The surface this antibody Fv covers is made of loops and short stretches of strand, where hydrophobic side chains lie among exposed backbone groups and a few charges. It belongs to an RnfC barrel sandwich hybrid domain-containing protein from Bacillota.

Target sequence: MTNISLEPEVVYIAKSQHVGAPAIPVVSVGDHVSSGQLIGKIPENSLGAAIHASISGTVVEIGNSFIAVRRD

Starting antibody: VH: EVQLVESGGGVVQPGRSLRLSCAASGFTFSDYNMHWVRQAPGRGLEWVAVIKANDGSTHYVDSVKGRFTISRDNSKNTLYLQMNSLRAEDTAVYFCASTDADDPPPIDYWGQGTLVTVSS VL: DIQMTQSPSSLSASVGDRVTITCRASQSISEQLNWYQQKPGKAPNLLIFAASYLESGVPSRFSGSGSGTEFTLTISSLQPEDFAAYYCLQRYRAPRTFGQGTRLEIK

Every structure and verdict here comes from computer modelling, with nothing measured at the bench. Numbering is sequential along each chain. Antibody residues are marked heavy-chain or light-chain, and all others are the target's.

At the start, the light-chain loops lie over target I24 to V29 and I62 to N64. The heavy-chain loops reach L38, K41 and H32, and heavy-chain K52 forms a salt bridge with D31. Each step mutates the parent, the best design so far.

## Step 1

What do heavy-chain D103N and light-chain Y92Q do? The aspartate, in CDR-H3, has a backbone hydrogen bond with K41. The tyrosine, in CDR-L3, rests against V29 and I62 and hydrogen-bonds to the backbone of both.

Prediction: The variant binds much worse, and the starting design stays. No reliable pose emerges. Losing the ring may remove an anchor, though either mutation could be responsible.

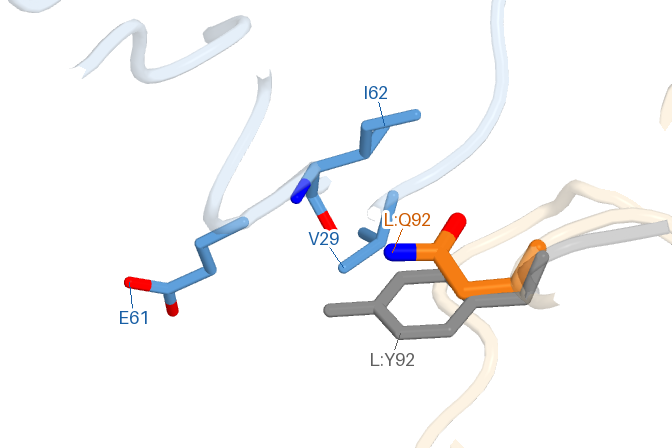
Light-chain Y92Q, laid onto the parent's pose near V29, E61 and I62, with the old side chain gray, the new one orange and target residues blue. Each close-up shows one of several predicted models, with close polar atoms joined by dashes; the text follows the consensus of the predictions, so the two can differ.

## Step 2

How do heavy-chain P106T and light-chain R91M fare? The proline makes no lasting contact, while the arginine hydrogen-bonds to the backbone of P25 and, through its own backbone, to S28.

Prediction: The pair stabilizes the complex and becomes the parent. The methionine keeps only the S28 bond, the threonine stays off the target, and some other light-chain contacts fade. CDR-H3 gains, however: heavy-chain D103 forms a salt bridge with K41, and heavy-chain P104 and P105 settle on I24 and V26. An uncharged side chain may suit this hydrophobic stretch, or the threonine may let the loop adjust.

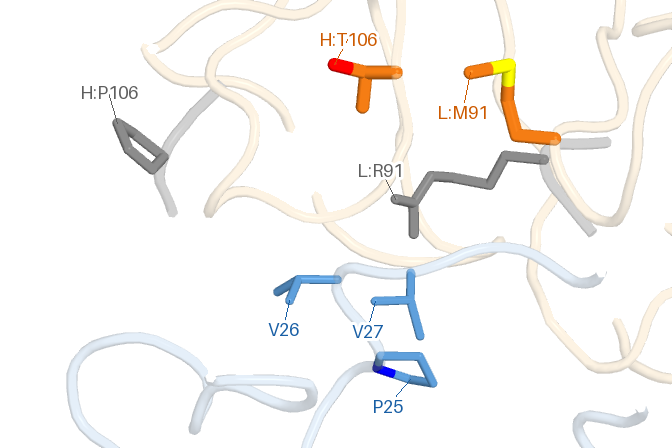
Light-chain R91M and heavy-chain P106T, with target P25, V26 and V27.

## Step 3

What about heavy-chain D103W and P105F? These replace the salt-bridge partner of K41 and a proline lying on V26 and V27.

Prediction: A far weaker binder is expected. The tryptophan leans on K41 and the phenylalanine spans I24 to V26, but heavy-chain P104 leaves I24 and light-chain Q32 loses its bond to the V27 backbone. The large rings probably disturb a close-fitting loop.

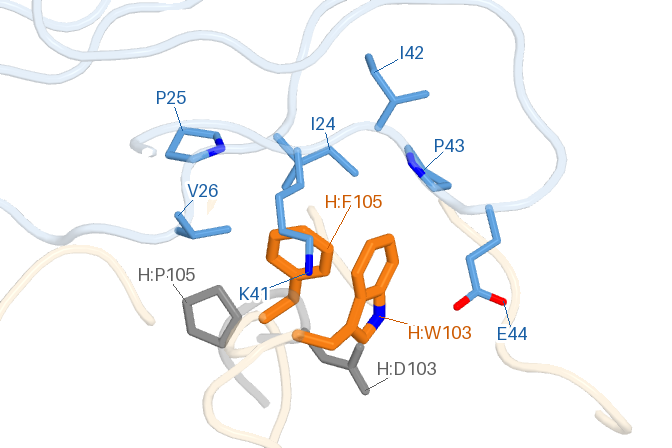
Heavy-chain P105F and D103W near I24, V26 and K41, with the old binder laid onto the new pose.

## Step 4

What follows from heavy-chain A101Y and light-chain Y53N? The alanine only grazes V26, and the CDR-L2 tyrosine covers I24 and P43.

Prediction: The variant is inferior by the score. The new tyrosine finds no stable partner, the asparagine scarcely reaches I24, and light-chain Q32 releases V27. A small polar residue is probably poor cover for this hydrophobic patch.

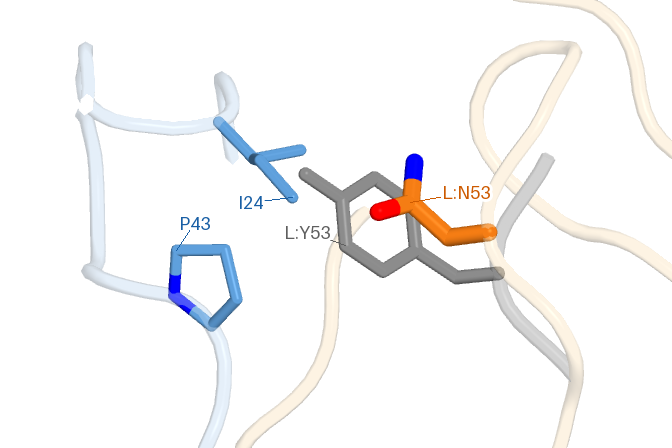
Light-chain Y53N beside target I24 and P43.

## Step 5

What if heavy-chain D103I accompanies light-chain Y92Q? The old residues provide the K41 salt bridge and the ring against V29 and I62.

Prediction: The complex is strongly destabilized, with no trustworthy pose. The glutamine shared with step 1 is a suspect, but both steps also alter heavy-chain D103.

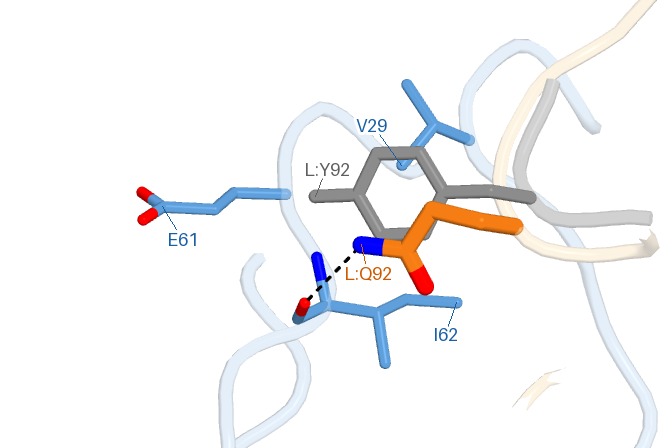
Light-chain Y92Q with target V29, E61 and I62.

## Step 6

How does the parent respond to light-chain Y53L and R96K? The tyrosine sits on I24 and P43, and the CDR-L3 arginine just brushes S28.

Prediction: Binding is about the same, so the parent stays. The leucine holds I24 without P43, and the lysine hydrogen-bonds to S28. Compared with step 4, this suggests that hydrophobic cover of I24 matters more than a ring.

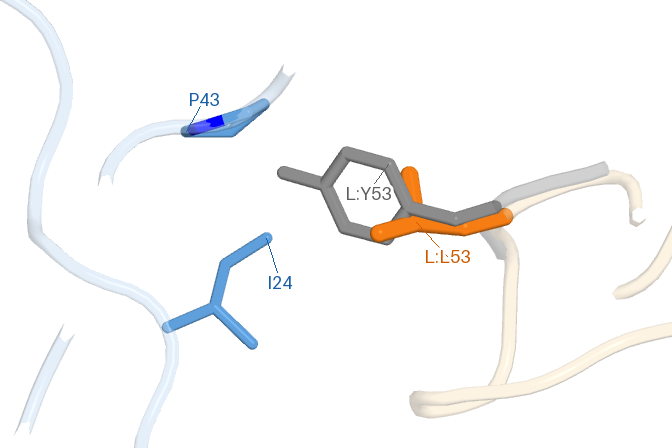
Light-chain Y53L beside target I24 and P43.

## Step 7

What happens with light-chain Y53P and Y92L? One tyrosine covers I24 and P43, the other V29 and I62.

Prediction: This design binds far worse, and the model cannot place it with confidence. Proline may distort CDR-L2 just as the leucine gives up the hydroxyl that can bond to I62.

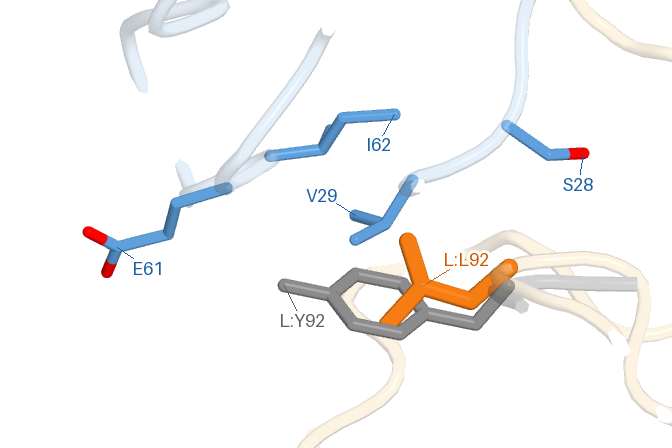
Light-chain Y92L, laid onto the parent's pose near S28, V29 and I62.

## Step 8

Where do heavy-chain N54D and light-chain S30R lead? The CDR-H2 asparagine hydrogen-bonds to the H32 backbone, and the CDR-L1 serine touches I62.

Prediction: By the score, the result is greatly inferior. The aspartate hardly meets S34 and Q37, and the arginine lies on G63 and N64. Heavy-chain K52 trades its D31 salt bridge for the H32 backbone, and the CDR-H3 prolines lose I24 and V27. A new negative charge near D31 may be unwelcome, or the arginine too bulky.

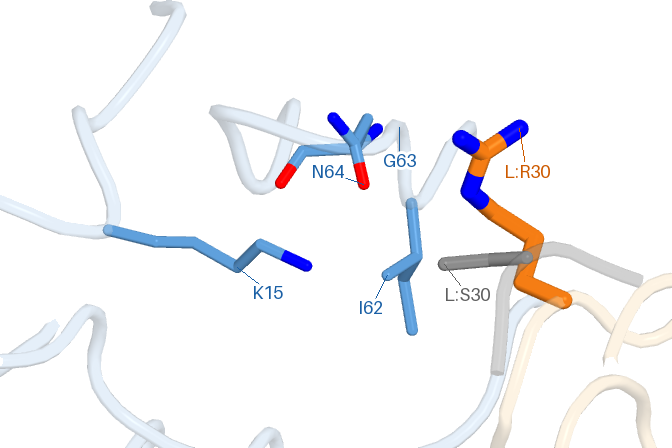
Light-chain S30R among target K15, I62, G63 and N64.

## Step 9

What do heavy-chain D102L and D103S bring? The first aspartate rests on L38, and the second pairs with K41.

Prediction: Binding is essentially unchanged, and the parent is kept. The leucine's backbone hydrogen-bonds to K41, while the serine only skims V26 and K41. The salt bridge therefore seems dispensable, at least in this pairing.

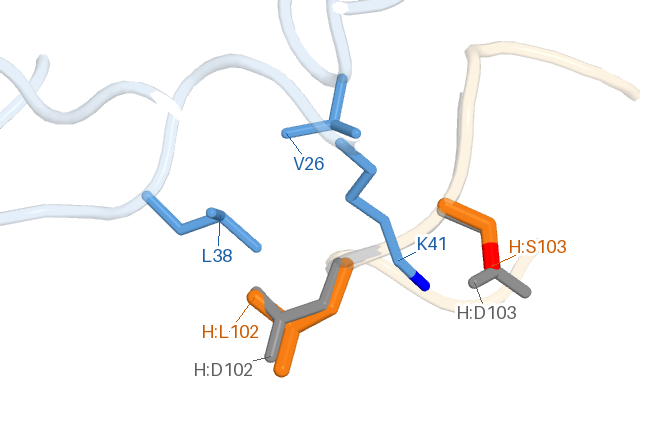
Heavy-chain D102L and D103S with target V26, L38 and K41.

## Step 10

How do heavy-chain P105E and light-chain Y92F turn out? The proline contacts V26 and V27, and the tyrosine both touches I62 and bonds to its backbone.

Prediction: Expect a much weaker binder. The pose shifts, the glutamate keeps only V26, and heavy-chain P104 leaves I24. The phenylalanine still meets V29 and I62 but has no hydroxyl for the I62 bond. A charge against valine plausibly adds to that cost.

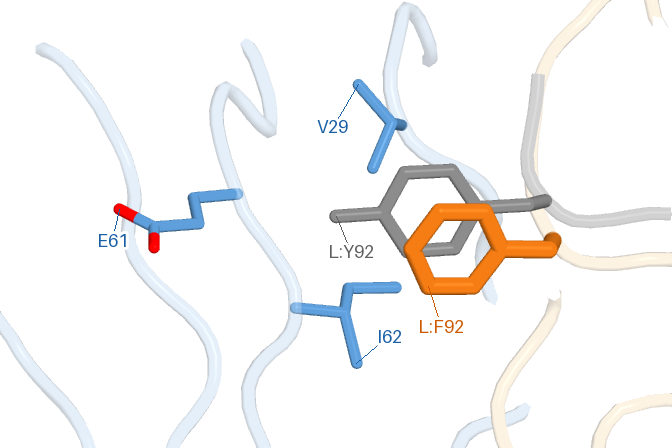
Light-chain Y92F with target V29, E61 and I62.

## Step 11

What is the effect of light-chain R93K and A94I? The arginine lies against V29, which the alanine barely reaches.

Prediction: The pair destabilizes the complex. Both new residues meet V29 much as the old ones do, so the contacts offer no explanation.

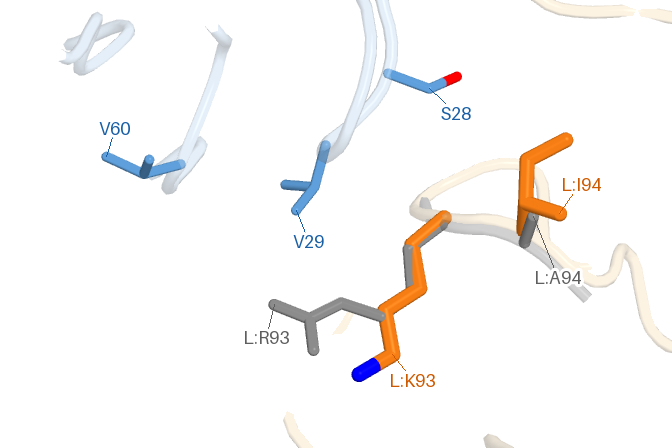
Light-chain R93K and A94I near target S28, V29 and V60.

## Step 12

What comes of heavy-chain D55L and P104R? The CDR-H2 aspartate is at the fringe of H32, and the proline sits on I24.

Prediction: The variant binds much worse. The leucine has no lasting contact, the arginine leaves I24 and merely grazes V26, and heavy-chain P105 loses V27. The proline probably supplies both loop shape and a compact nonpolar surface.

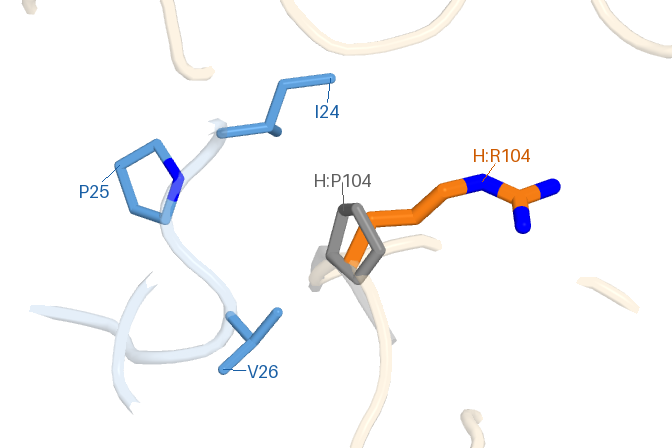
Heavy-chain P104R near target I24, P25 and V26.

## Step 13

And heavy-chain D55S with light-chain Y92F? The aspartate scarcely touches H32, while the tyrosine grips V29 and I62.

Prediction: This is a weaker binder. The serine is clear of the target. The phenylalanine retains V29 but loses I62 entirely, as does light-chain S30. Since the aspartate makes so little contact, the missing hydroxyl is the likelier cause.

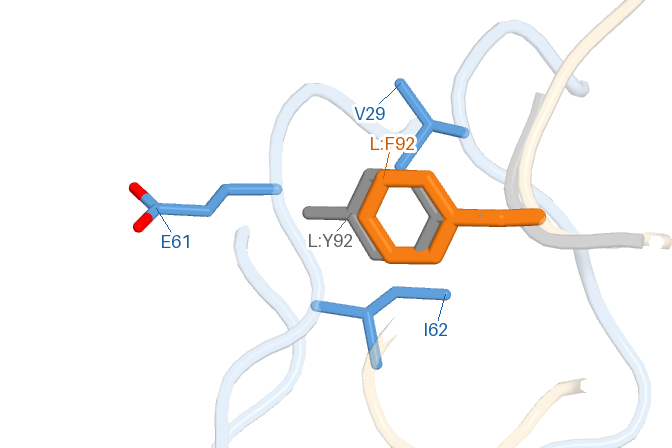
Light-chain Y92F beside target V29, E61 and I62.

## Step 14

How about heavy-chain D102Q and light-chain S30V? The old residues touch L38 and I62, respectively.

Prediction: The score is about level, and the parent stands. The glutamine still rests on L38, and the valine meets G63 instead of I62. The L38 contact apparently needs no charge.

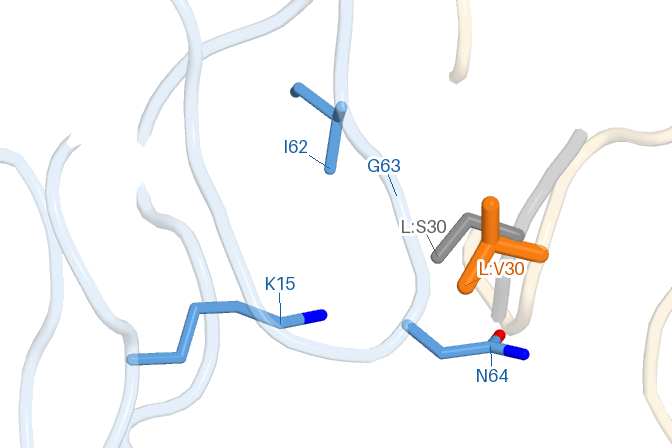
Light-chain S30V among target K15, I62, G63 and N64.

## Step 15

What results from heavy-chain I107L and light-chain R96Y? The isoleucine has no regular target contact, and the arginine only brushes S28.

Prediction: The variant binds better and becomes the parent. The tyrosine lies against S28, while the leucine remains off the target. A broad ring may fill this space better than a flexible, charged arginine or lysine, though an indirect effect of the leucine is possible.

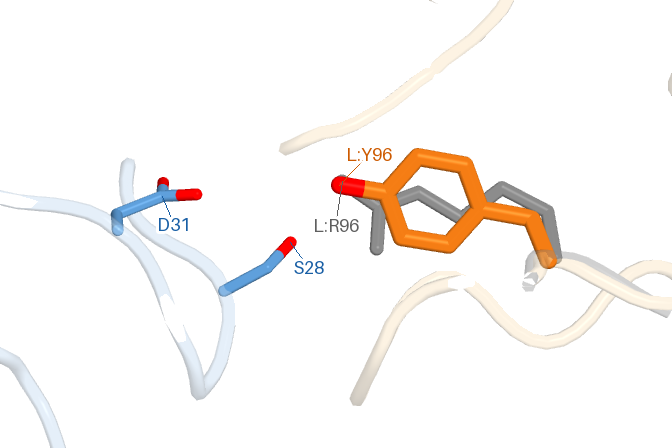
Light-chain R96Y with target S28 and D31.

## Step 16

What do heavy-chain N54R and light-chain Y92V change? The asparagine bonds to the H32 backbone, and the tyrosine spans V29 and I62.

Prediction: They destabilize the complex. The arginine bonds to Q37 instead, and light-chain E31 gains a salt bridge with K15. The valine keeps only the backbone bond to V29, and heavy-chain P105 and light-chain Q32 both lose V27. Valine is probably too short to replace the ring.

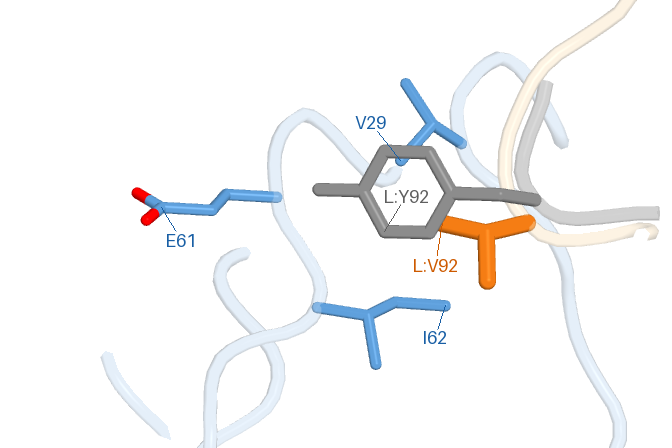
Light-chain Y92V with target V29, E61 and I62.

## Step 17

How do heavy-chain D102S and light-chain Y92L compare with the parent? The aspartate contacts L38, and the tyrosine holds V29 and I62.

Prediction: They are inferior by the score. The serine only skims V26, L38 and K41. The leucine touches V29 and I62 without the I62 hydrogen bond, and contacts with V27 again slip away. Hydrophobic contact alone seems insufficient, although the serine may share the blame.

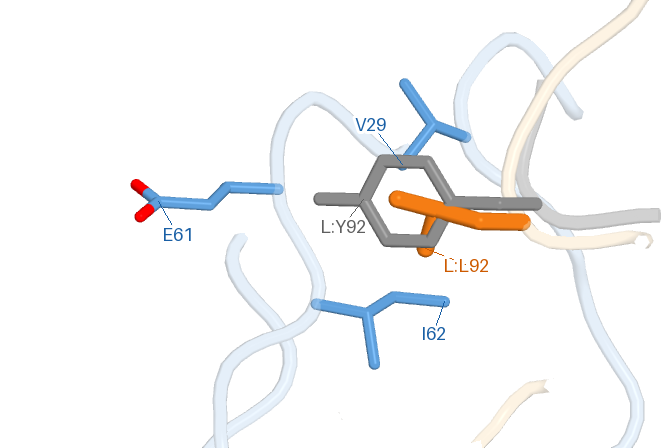
Light-chain Y92L with target V29, E61 and I62.

## Step 18

What happens with heavy-chain D55Y and light-chain Y53W? The aspartate barely reaches H32, and the old tyrosine covers I24 and P43.

Prediction: Binding is much the same, so the parent remains. The tryptophan covers the same patch, and the new tyrosine rests on H32 and hydrogen-bonds to H32 and S34. Those gains may be offset as heavy-chain N54 loses H32 and heavy-chain P105 loses V27.

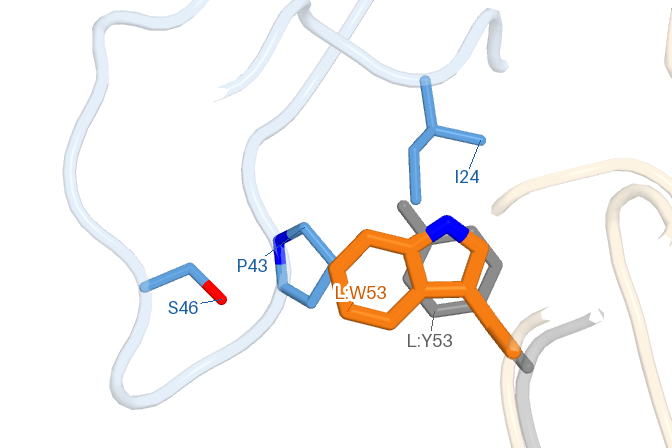
Light-chain Y53W near target I24, P43 and S46.

## What does this target want from a binder?

The best design comes from step 15 and carries heavy-chain P106T and I107L with light-chain R91M and R96Y. Its modelled interface is confident, and it is predicted to bind far better than the start.

Final antibody: VH: EVQLVESGGGVVQPGRSLRLSCAASGFTFSDYNMHWVRQAPGRGLEWVAVIKANDGSTHYVDSVKGRFTISRDNSKNTLYLQMNSLRAEDTAVYFCASTDADDPPTLDYWGQGTLVTVSS VL: DIQMTQSPSSLSASVGDRVTITCRASQSISEQLNWYQQKPGKAPNLLIFAASYLESGVPSRFSGSGSGTEFTLTISSLQPEDFAAYYCLQMYRAPYTFGQGTRLEIK

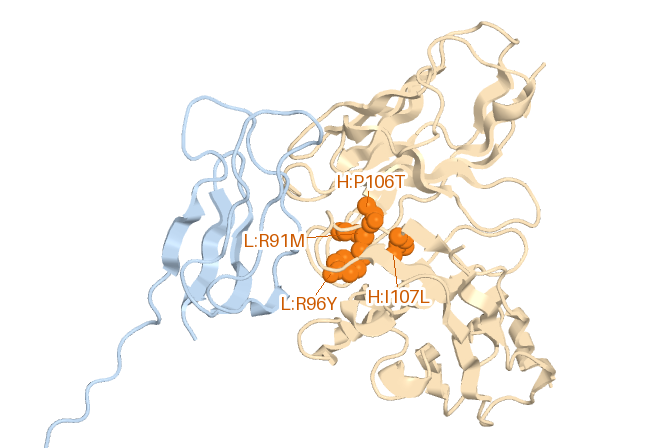
The final complex, with the target pale blue, the binder pale orange and side chains that differ from the start as orange spheres.

Mutations always come in pairs here, so single-position preferences are inferences. The predictions favor tyrosine at light-chain 92, with its ring on V29 and I62 and a hydrogen bond to the I62 backbone. Every variant replacing it fares worse. They also favor compact prolines at heavy-chain 104 and 105 over I24, V26 and V27, and a sizeable hydrophobic residue at light-chain 53 over I24. Near S28, the favored designs have methionine and tyrosine in place of arginines at light-chain 91 and 96.

Polar contacts from heavy-chain K52 to D31 and light-chain Q32 to V27 persist in the best design. Heavy-chain 102 appears flexible in its requirements, and the K41 salt bridge can go when heavy-chain 102 and 103 become leucine and serine. The predictions argue against charged or bulky replacements for the two contacting prolines, asparagine or proline at light-chain 53, charged residues at heavy-chain 54, and giving up the tyrosine that joins V29 to I62.